The target is the Fe2OG dioxygenase domain-containing protein from Burkholderia vietnamiensis, and the binder is an 81-residue minibinder.

Target sequence: MNRTMVGALSNLPALERECLKILISNACKARFTSAGSCKKEASEPFFLRLNDLLAPIRSPAAKKSETGVIFKGFLPEFTHDVMIQLREEARGRREKAEVVGRQLSIKGGPRALELALTVNFRSIALMDDAFLEPTGYANYAYYEQEGSGIAPHIDSYEYPVNAILCLSHEYPRDRVYGKSALCIFNKHLKPISYFLQPGEIIVFHGESFIHYRSPLEKNEQLTILAFGLRIE

Starting binder sequence: MTYKEFAEKADKTINASYKELYKHMAKLAEKLDLEQAEDIRDILYDFIEMQEEYGEPINDSTLVQYKFLFYVEDRLEELLK

Predicted structure:
Amino acid sequence: MNRTMVGALSNLPALERECLKILISNACKARFTSAGSCKKEASEPFFLRLNDLLAPIRSPAAKKSETGVIFKGFLPEFTHDVMIQLREEARGRREKAEVVGRQLSIKGGPRALELALTVNFRSIALMDDAFLEPTGYANYAYYEQEGSGIAPHIDSYEYPVNAILCLSHEYPRDRVYGKSALCIFNKHLKPISYFLQPGEIIVFHGESFIHYRSPLEKNEQLTILAFGLRIE
Amino acid sequence: MTYKEFAEKADKTINASYKELYKHMAKLAEKLDLEQAEDIRDILYDFIEMQEEYGEPINDSTLVQYKFLFYVEDRLEELLK
Repeated sequence: MNRTMVGALSNLPALERECLKILISNACKARFTSAGSCKKEASEPFFLRLNDLLAPIRSPAAKKSETGVIFKGFLPEFTHDVMIQLREEARGRREKAEVVGRQLSIKGGPRALELALTVNFRSIALMDDAFLEPTGYANYAYYEQEGSGIAPHIDSYEYPVNAILCLSHEYPRDRVYGKSALCIFNKHLKPISYFLQPGEIIVFHGESFIHYRSPLEKNEQLTILAFGLRIE
Repeated sequence: MTYKEFAEKADKTINASYKELYKHMAKLAEKLDLEQAEDIRDILYDFIEMQEEYGEPINDSTLVQYKFLFYVEDRLEELLK
């Protein structure tokens, strides 16, 4: 059943949208494990309620997206040399990073902030005449221990689109990917796992699609750079 | 402790950012129809149940949800008259 919440809530002022974000993020904590499974017996009414709360904060482009993913792949600006520079910057800033839940985080340095403004995100196709614009936000995140990750949540209205670049991902097994994934719940609240190689970026509707970082295994380490984007 | 008592505790916060947030929670609640208010109330009770089940401490950042519940329950009373 499609409820009227979309119509009543579709044009909320910024701080009212933040109230929805807080509600949704807390609902995720109450019902989902850090691995994305439901903590209690699945209840169709709960999933329907959660979906109804997400609908009014979705942009027109997000409403047309089944997965929330806009792009996954490689961008030409992240050359081998740029990746070395970013890894060096991330390493140099690591000791000042703050604990945020089960990860460490810090604002990007000069190189990351320059790239946040200069990468041609407009080259990524989006529906209709809309396109991606930088907000200037860039953050490093470090996942360095078994169990590191971030619980299911949505992002701030200040950067409705999130672009996550994998800087490095080390793991002890001879696998194509590590164990930890970026997991994004699709429009039916089914989690889909995305694995990135170093240098690969994923661009997705982080304000309006629930997502998390699944737990790292022993001797797994991950460093990412996240850019905040908006739709114009 | 009831959600109303927690909402009263939230009112005693001196953090200006939370007080401003409460105003916006009230404005959001006033926009809800009956089904929306019931859905949000049920999600807020799920949060409270989780807090109680796991014995997690209540702090200023979690008290805002009890304030939200207070506004939503007030809205429900108006809608059911």

No laboratory measurements went into any of this: the structures and the binding effects alike are computational predictions.

The first candidate carried D42E + F47E, and the pair was predicted to boost binding strongly, so it became the incumbent. Both positions are on the binder's helix 3. Asp42 had lain against target Arg49 and formed a salt bridge with it; Glu42 kept the contact but not the salt bridge. Phe47 had touched only Asn26, whereas Glu47 also reached Ala27 and Ala30, and its side chain hydrogen-bonded to the backbone of Ala27. That broader contact may have helped, but the two mutations were never separated here.

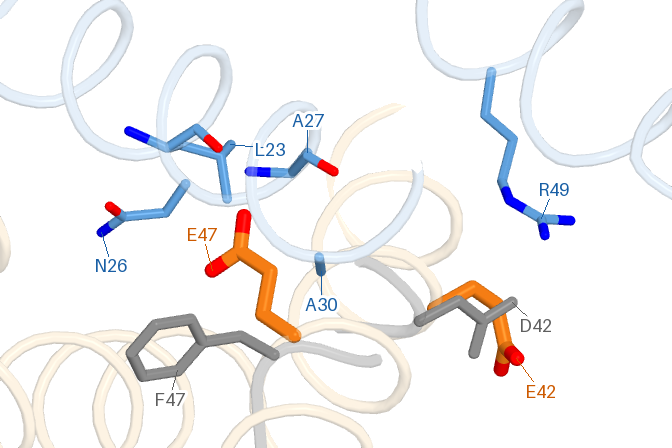
F47E and D42E in close-up, with the old side chains in gray, the new ones in orange, and target residues Leu23, Asn26, Ala27, Ala30 and Arg49 in blue. Only one of the repeated predictions is pictured each time, with dashes for its possible hydrogen bonds; the text follows the consensus of the predictions, so the two can differ.

Next came E20K + L28M + L34F, predicted to diminish binding by a wide margin; the incumbent stayed. On helix 2, Glu20 only grazed target Leu15, while Leu28 sat against Leu12 and Glu16. Leu34, at helix 3, had no lasting contact with the target. The model could not place this variant reliably, so its new contacts are unknown. Leu28 was the only one of the three with substantial contacts to lose, but the blame can't be assigned.

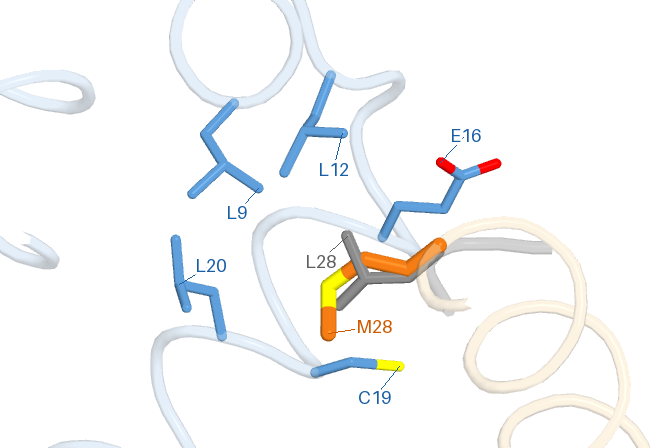
L28M, laid onto the earlier design's pose, with target residues Leu9, Leu12, Glu16, Cys19 and Leu20.

D46R + Q65E followed, and it too was predicted to diminish binding greatly, leaving the incumbent in place. Asp46 on helix 3 had paired with target Arg31, and Gln65 on helix 4 had rested on Asn26. Arg46 would put a positive charge where a negative one had met an arginine, so repulsion is a likely contributor. No trustworthy pose emerged to confirm it.

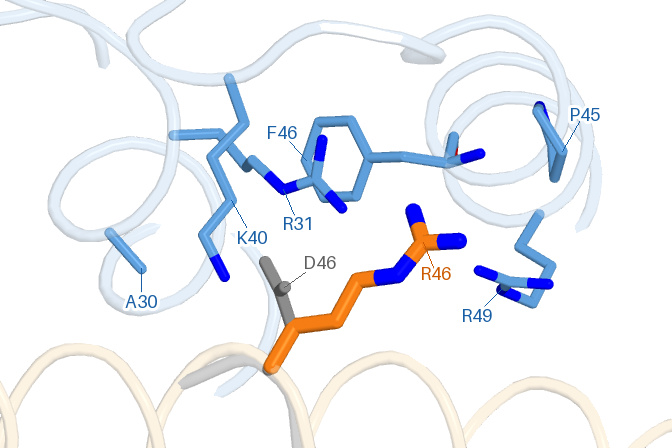
D46R, laid onto the earlier design's pose, with target residues Ala30, Arg31, Lys40, Pro45, Phe46 and Arg49.

With L32Y + D33I + E49D, binding was again predicted to diminish sharply, and nothing was carried forward. Leu32 and Asp33 are in the loop before helix 3; Leu32 brushed target Leu9 and Asp33 had no steady partner. Glu49, on helix 3, held a salt bridge with Lys40. Asp keeps the charge but is shorter, which might weaken that pairing. With the variant's placement uncertain, the contacts can't say which change mattered.

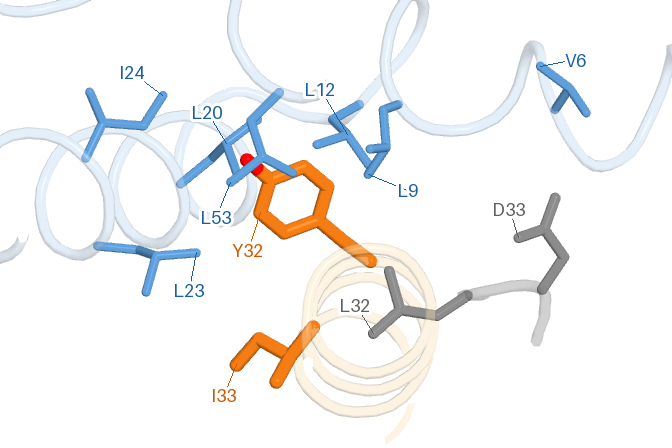
L32Y and D33I, laid onto the earlier design's pose, with target residues Val6, Leu9, Leu12, Leu20, Leu23, Ile24 and Leu53.

The candidate L28V + E47L was predicted to diminish binding severely, so the incumbent held. Val28 is smaller than the leucine that had filled the space by target Leu12 and Glu16. Leu47 cannot make the side-chain hydrogen bond that Glu47 gave the backbone of Ala27. Either loss could have contributed, though the model offered no dependable pose for the pair.

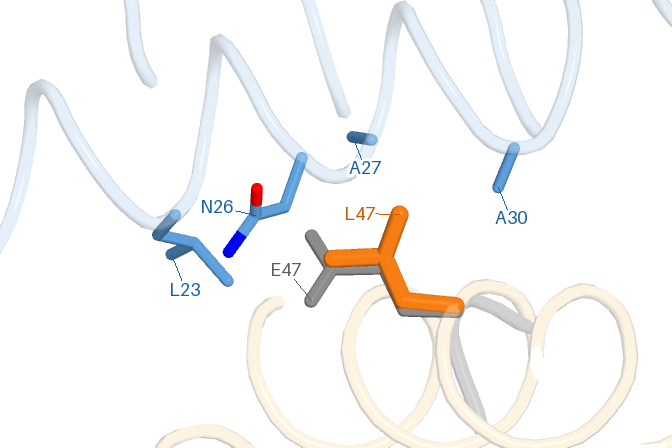
E47L, laid onto the earlier design's pose, with target residues Leu23, Asn26, Ala27 and Ala30.

Q36E + D39N + E47F was predicted to boost binding, and all three mutations were carried forward. All are on helix 3. Gln36 had only skimmed Met5 and Leu9; the side chain of Glu36 hydrogen-bonded to the backbone of Ala8 and lay on Leu9. Asn39 kept the contact with Arg49 while removing a negative charge near target Asp52, which probably eased some repulsion. Phe47, the starting residue restored, touched Asn26 and Ala30 but gave up the hydrogen bond to Ala27. The gain belongs to the trio, not to any one member.

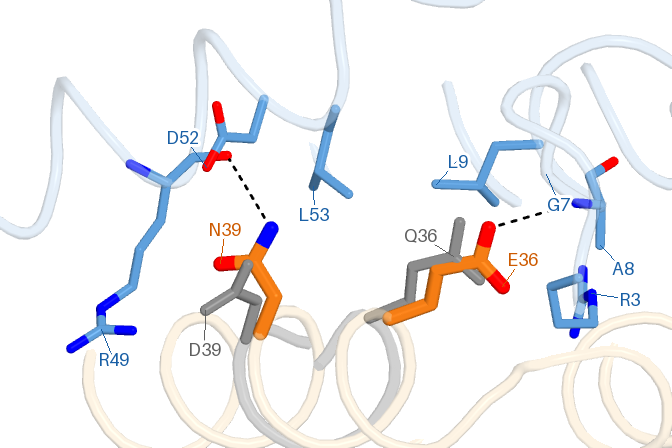
Q36E and D39N in close-up, with target residues Arg3, Gly7, Ala8, Leu9, Arg49, Asp52 and Leu53.

S61D + F70L was also predicted to boost binding and became the new incumbent. Both residues are on helix 4. Ser61 had used its own backbone to hydrogen-bond to target Asn26; Asp61 rested against Asn26 instead. Residue 70 had no steady target contact before or after. The binder settled into a shifted pose, in which Leu28 reached Leu20, Glu53 lay on Lys40, and the side chain of Tyr54 hydrogen-bonded to the backbone of Lys39. Those additions may account for the gain, but not for how the two mutations share it.

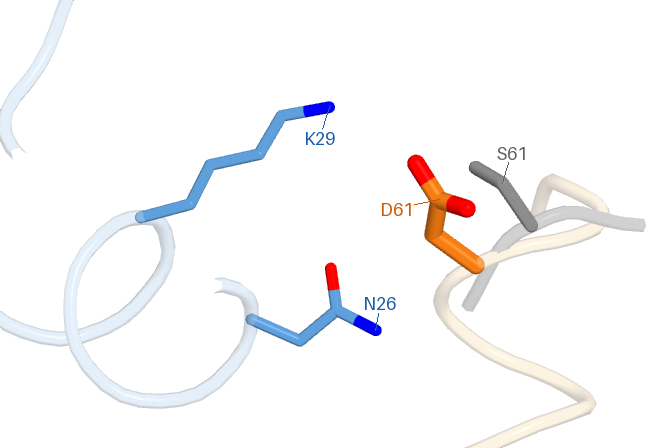
S61D in close-up, with target residues Asn26 and Lys29.

I40L + D46E was predicted to diminish binding by a large amount, and the incumbent remained. On helix 3, Ile40 had sat on target Leu53; Leu40 merely grazed Met5. Asp46 had a salt bridge with Arg31 and touched Phe46, while Glu46 paired with Arg49. So the acid still found a partner, but the pose moved, and Asn39 lost its contact with Arg49. Keeping the charge evidently did not compensate for the rearrangement.

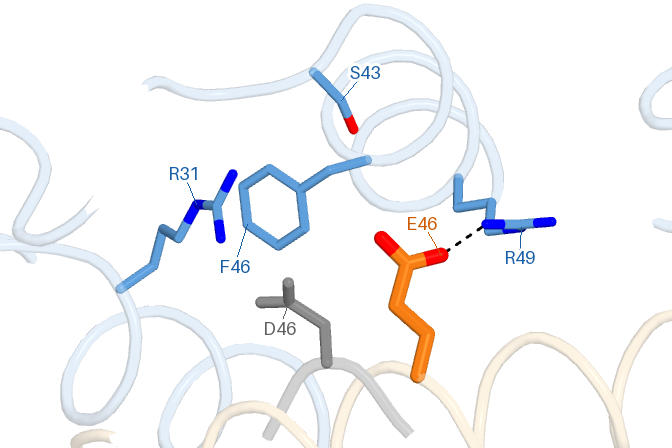
D46E in close-up, with target residues Arg31, Ser43, Phe46 and Arg49.

For M25Q + E42D, the model predicted diminished binding, a clear drop but not a drastic one, and the incumbent stayed. Gln25, on helix 2, still touched target Cys19. Asp42 regained the salt bridge with Arg49, yet that didn't rescue the candidate. Meanwhile Leu28 lost Leu20, and Gln65 lost its side-chain hydrogen bond to the backbone of Leu23. Polar Gln25 may suit this spot less well than methionine, but the contacts at 25 and 42 do not explain the drop by themselves.

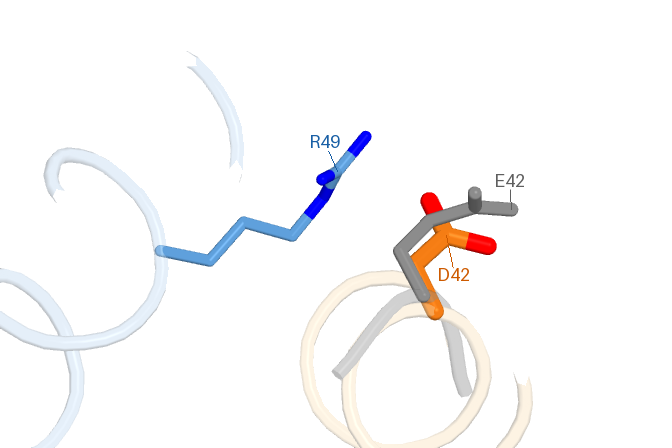
E42D in close-up, with target residue Arg49.

H24K + D33Y + N39Y was predicted to diminish binding heavily; none of it was kept. His24 on helix 2 had lain against target Leu15, loop residue Asp33 had only brushed Gly7, and Asn39 had rested on Arg49. Tyr39 is much bulkier than asparagine and may not fit there. Since the variant had no reliable placement, that remains a guess, and the other two mutations are equally open to suspicion.

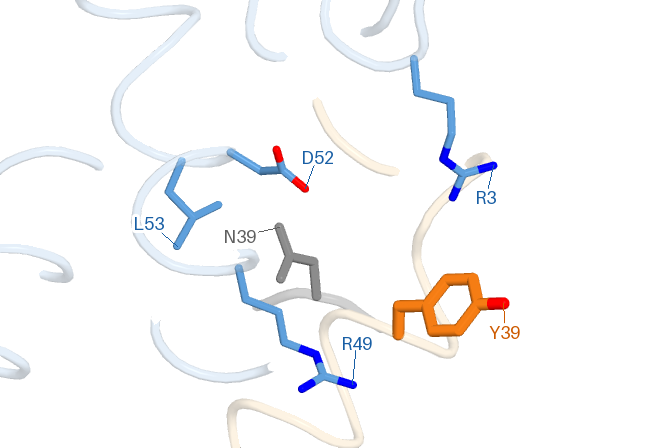
N39Y, laid onto the earlier design's pose, with target residues Arg3, Arg49, Asp52 and Leu53.

L28M + F47L + V64L was likewise predicted to diminish binding greatly, so the incumbent was unchanged. Met28 actually touched more of the target than Leu28 had, adding Leu9 and Cys19. Leu47, however, kept Asn26 and lost Ala30, as might be expected when a large aromatic ring is replaced by a smaller side chain. On helix 4, residue 64 went from slight contact with Ile22 and Asn26 to none. The pose shifted too, and Asp61 came away from Asn26.

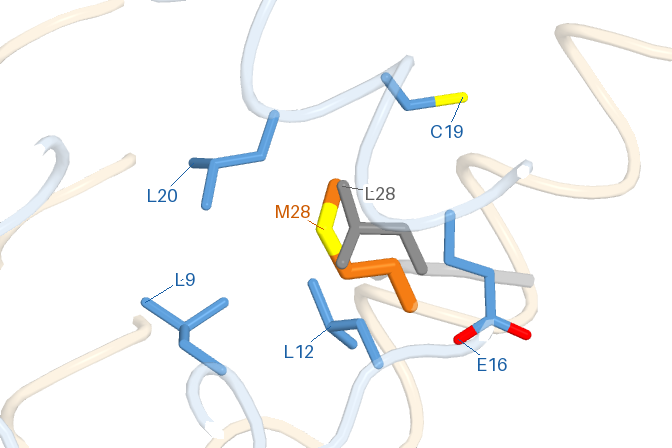
L28M in close-up, with target residues Leu9, Leu12, Glu16, Cys19 and Leu20.

L44Y + D61L was predicted to diminish binding markedly, and the incumbent stood. Leu44 on helix 3 had sat against target Leu23, a greasy match; Asp61 had rested on polar Asn26. Leu61 would swap a charged side chain for an oily one beside that asparagine, a plausible mismatch. The model gave no settled pose, so neither mutation can be singled out.

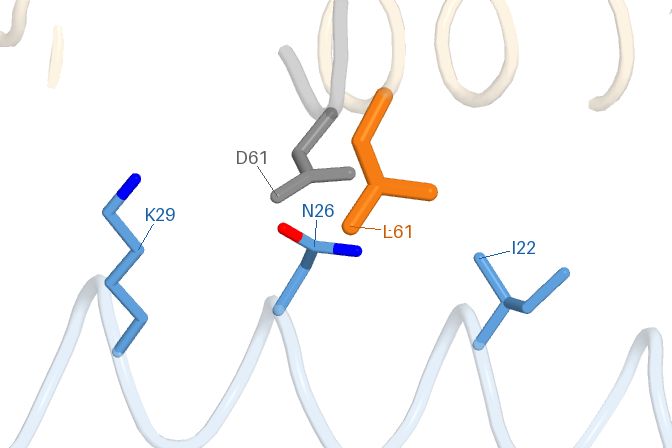
D61L in close-up, with target residues Ile22, Asn26 and Lys29.

E49L + Q65P was predicted to diminish binding strongly and was dropped. Leucine has no charge, so the salt bridge from Glu49 to target Lys40 disappeared. Pro65 lost both the hydrogen bond that Gln65's side chain had made to the backbone of Leu23 and the contact with Asn26. Neither new residue held a steady target contact. The shifted pose also lost the salt bridge between Glu56 and Lys39.

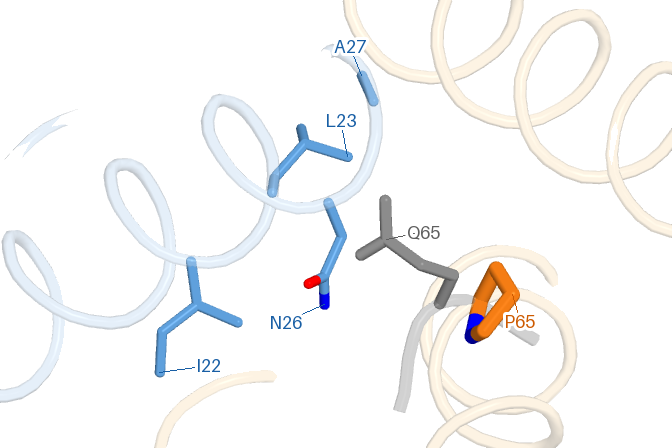
Q65P in close-up, with target residues Ile22, Leu23, Asn26 and Ala27.

L21S + E35Y + D46K was predicted to diminish binding by a wide margin, leaving the incumbent as it was. Leu21 on helix 2 had rested on target Ile22, Glu35 had just skimmed Arg3, and Asp46 had paired with Arg31. Lys46 would set like charges against each other, which probably hurt. Still, small polar Ser21 also looks a poor match for Ile22, and without a credible pose the two can't be weighed.

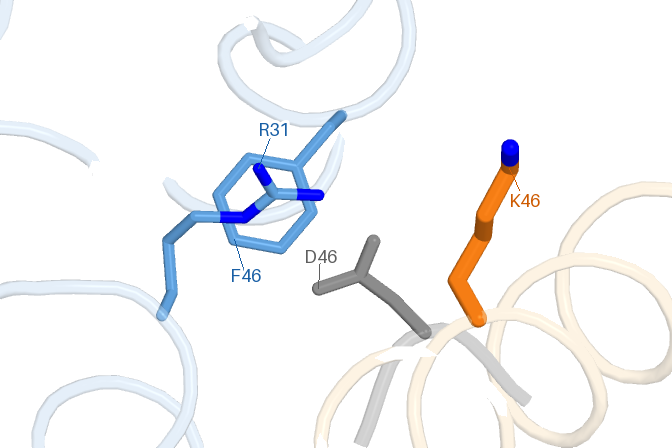
D46K, laid onto the earlier design's pose, with target residues Arg31 and Phe46.

K27N + E36Q + I43L was predicted to diminish binding plainly, though not drastically, and was not adopted. Asn27 on helix 2 is shorter than lysine and barely met target Glu16. Gln36 kept Leu9 but traded side-chain hydrogen bonds to the backbones of Ala8 and Leu9 for one to Met5. Leu43 held Phe46, Arg49 and Leu53 while losing Leu50. These modest losses, along with a shifted pose, fit a moderate decline.

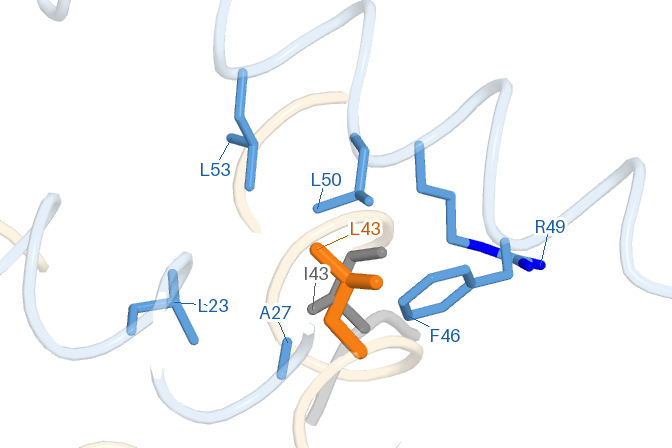
I43L in close-up, with target residues Leu23, Ala27, Phe46, Arg49, Leu50 and Leu53.

H24F + M50L was predicted to diminish binding greatly, and the incumbent was retained. Phe24 kept target Leu15 and even added Glu16. Leu50, on helix 3, kept Arg31 and Lys40 but lost Ala30, perhaps because leucine reaches less far than methionine. One lost contact hardly explains so large a drop.

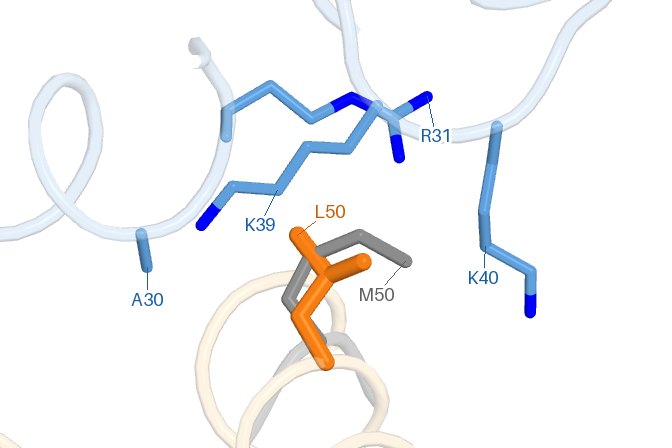
M50L in close-up, with target residues Ala30, Arg31, Lys39 and Lys40.

E35W + I43Y was predicted to diminish binding severely, so nothing changed. Glu35 had little contact beyond a brush with target Arg3. Ile43 was nestled among Phe46, Arg49, Leu50 and Leu53, where a larger tyrosine may have been too big. The variant could not be placed with confidence, and Trp35 is just as bulky an addition.

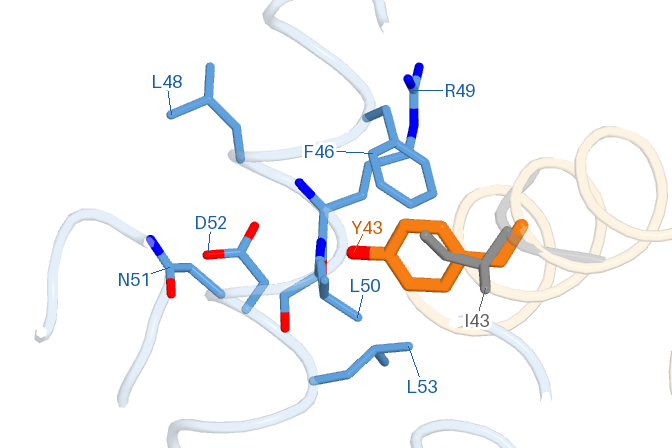
I43Y, laid onto the earlier design's pose, with target residues Phe46, Leu48, Arg49, Leu50, Asn51, Asp52 and Leu53.

Y54Q + D61S was predicted to diminish binding substantially, and the incumbent stayed. Tyr54 on helix 3 had lain on target Lys39 and Lys40, with its side chain hydrogen-bonded to the backbone of Lys39. Gln54 bonded to the backbone of Ala30 instead and, lacking the aromatic ring, lost the contact with both lysines. Ser61 scarcely touched Asn26.

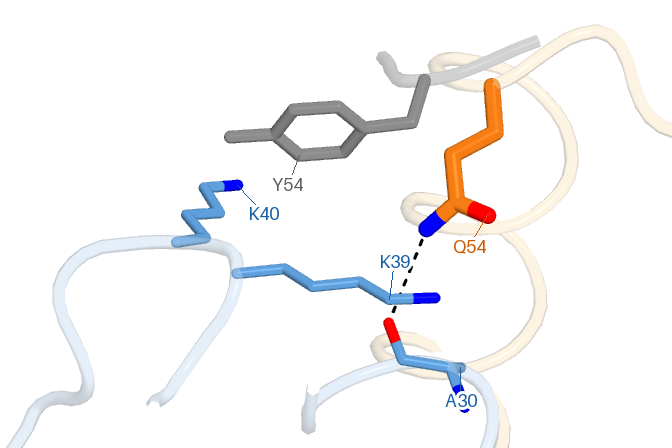
Y54Q in close-up, with target residues Ala30, Lys39 and Lys40.

The overall best is therefore the S61D + F70L candidate, predicted to bind far better than the starting design. It differs from the start by Q36E, D39N, D42E, S61D and F70L; position 47 is back to phenylalanine.

Best binder sequence: MTYKEFAEKADKTINASYKELYKHMAKLAEKLDLEEAENIREILYDFIEMQEEYGEPINDDTLVQYKFLLYVEDRLEELLK

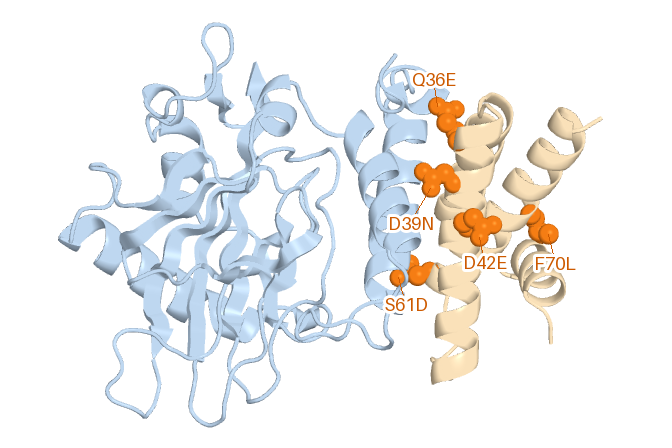
The whole final complex, with the target in pale blue, the binder in pale orange, and side chains that differ from the start as orange spheres.

What does this target want? The predictions favor a binder whose helix 3 carries most of the interface. Ile40, Ile43 and Leu44 supply oily side chains for target Leu23, Leu50 and Leu53, and both replacements tried at 43 came with losses. Acids suit the basic patches: Asp46 for Arg31, Glu49 and Glu53 for Lys40, Glu56 for Lys39. Arg, Lys and even Glu at 46 all appeared in losing candidates, so Asp looks the safest choice. Glu36 and Glu42 both appeared in gains, and reverting either coincided with a decline. At 39, neutral Asn seems preferable to Asp near target Asp52, while Tyr looks risky.

On helix 2, the predictions favor leucine at 21 and 28, Met25 against Cys19, and Lys27 and Lys31 facing Glu16. On helix 4, they favor Asp61 beside Asn26 and Gln65 bonding to the backbone of Leu23. Position 47 accepted Glu or Phe, but Leu failed there twice. Tyr54 and Met50 also look worth keeping. The things to avoid are positive charge at 46, loss of the acid at 49, and bulky aromatics at 39 or 43. Every candidate combined mutations, so treat these as leanings rather than isolated effects.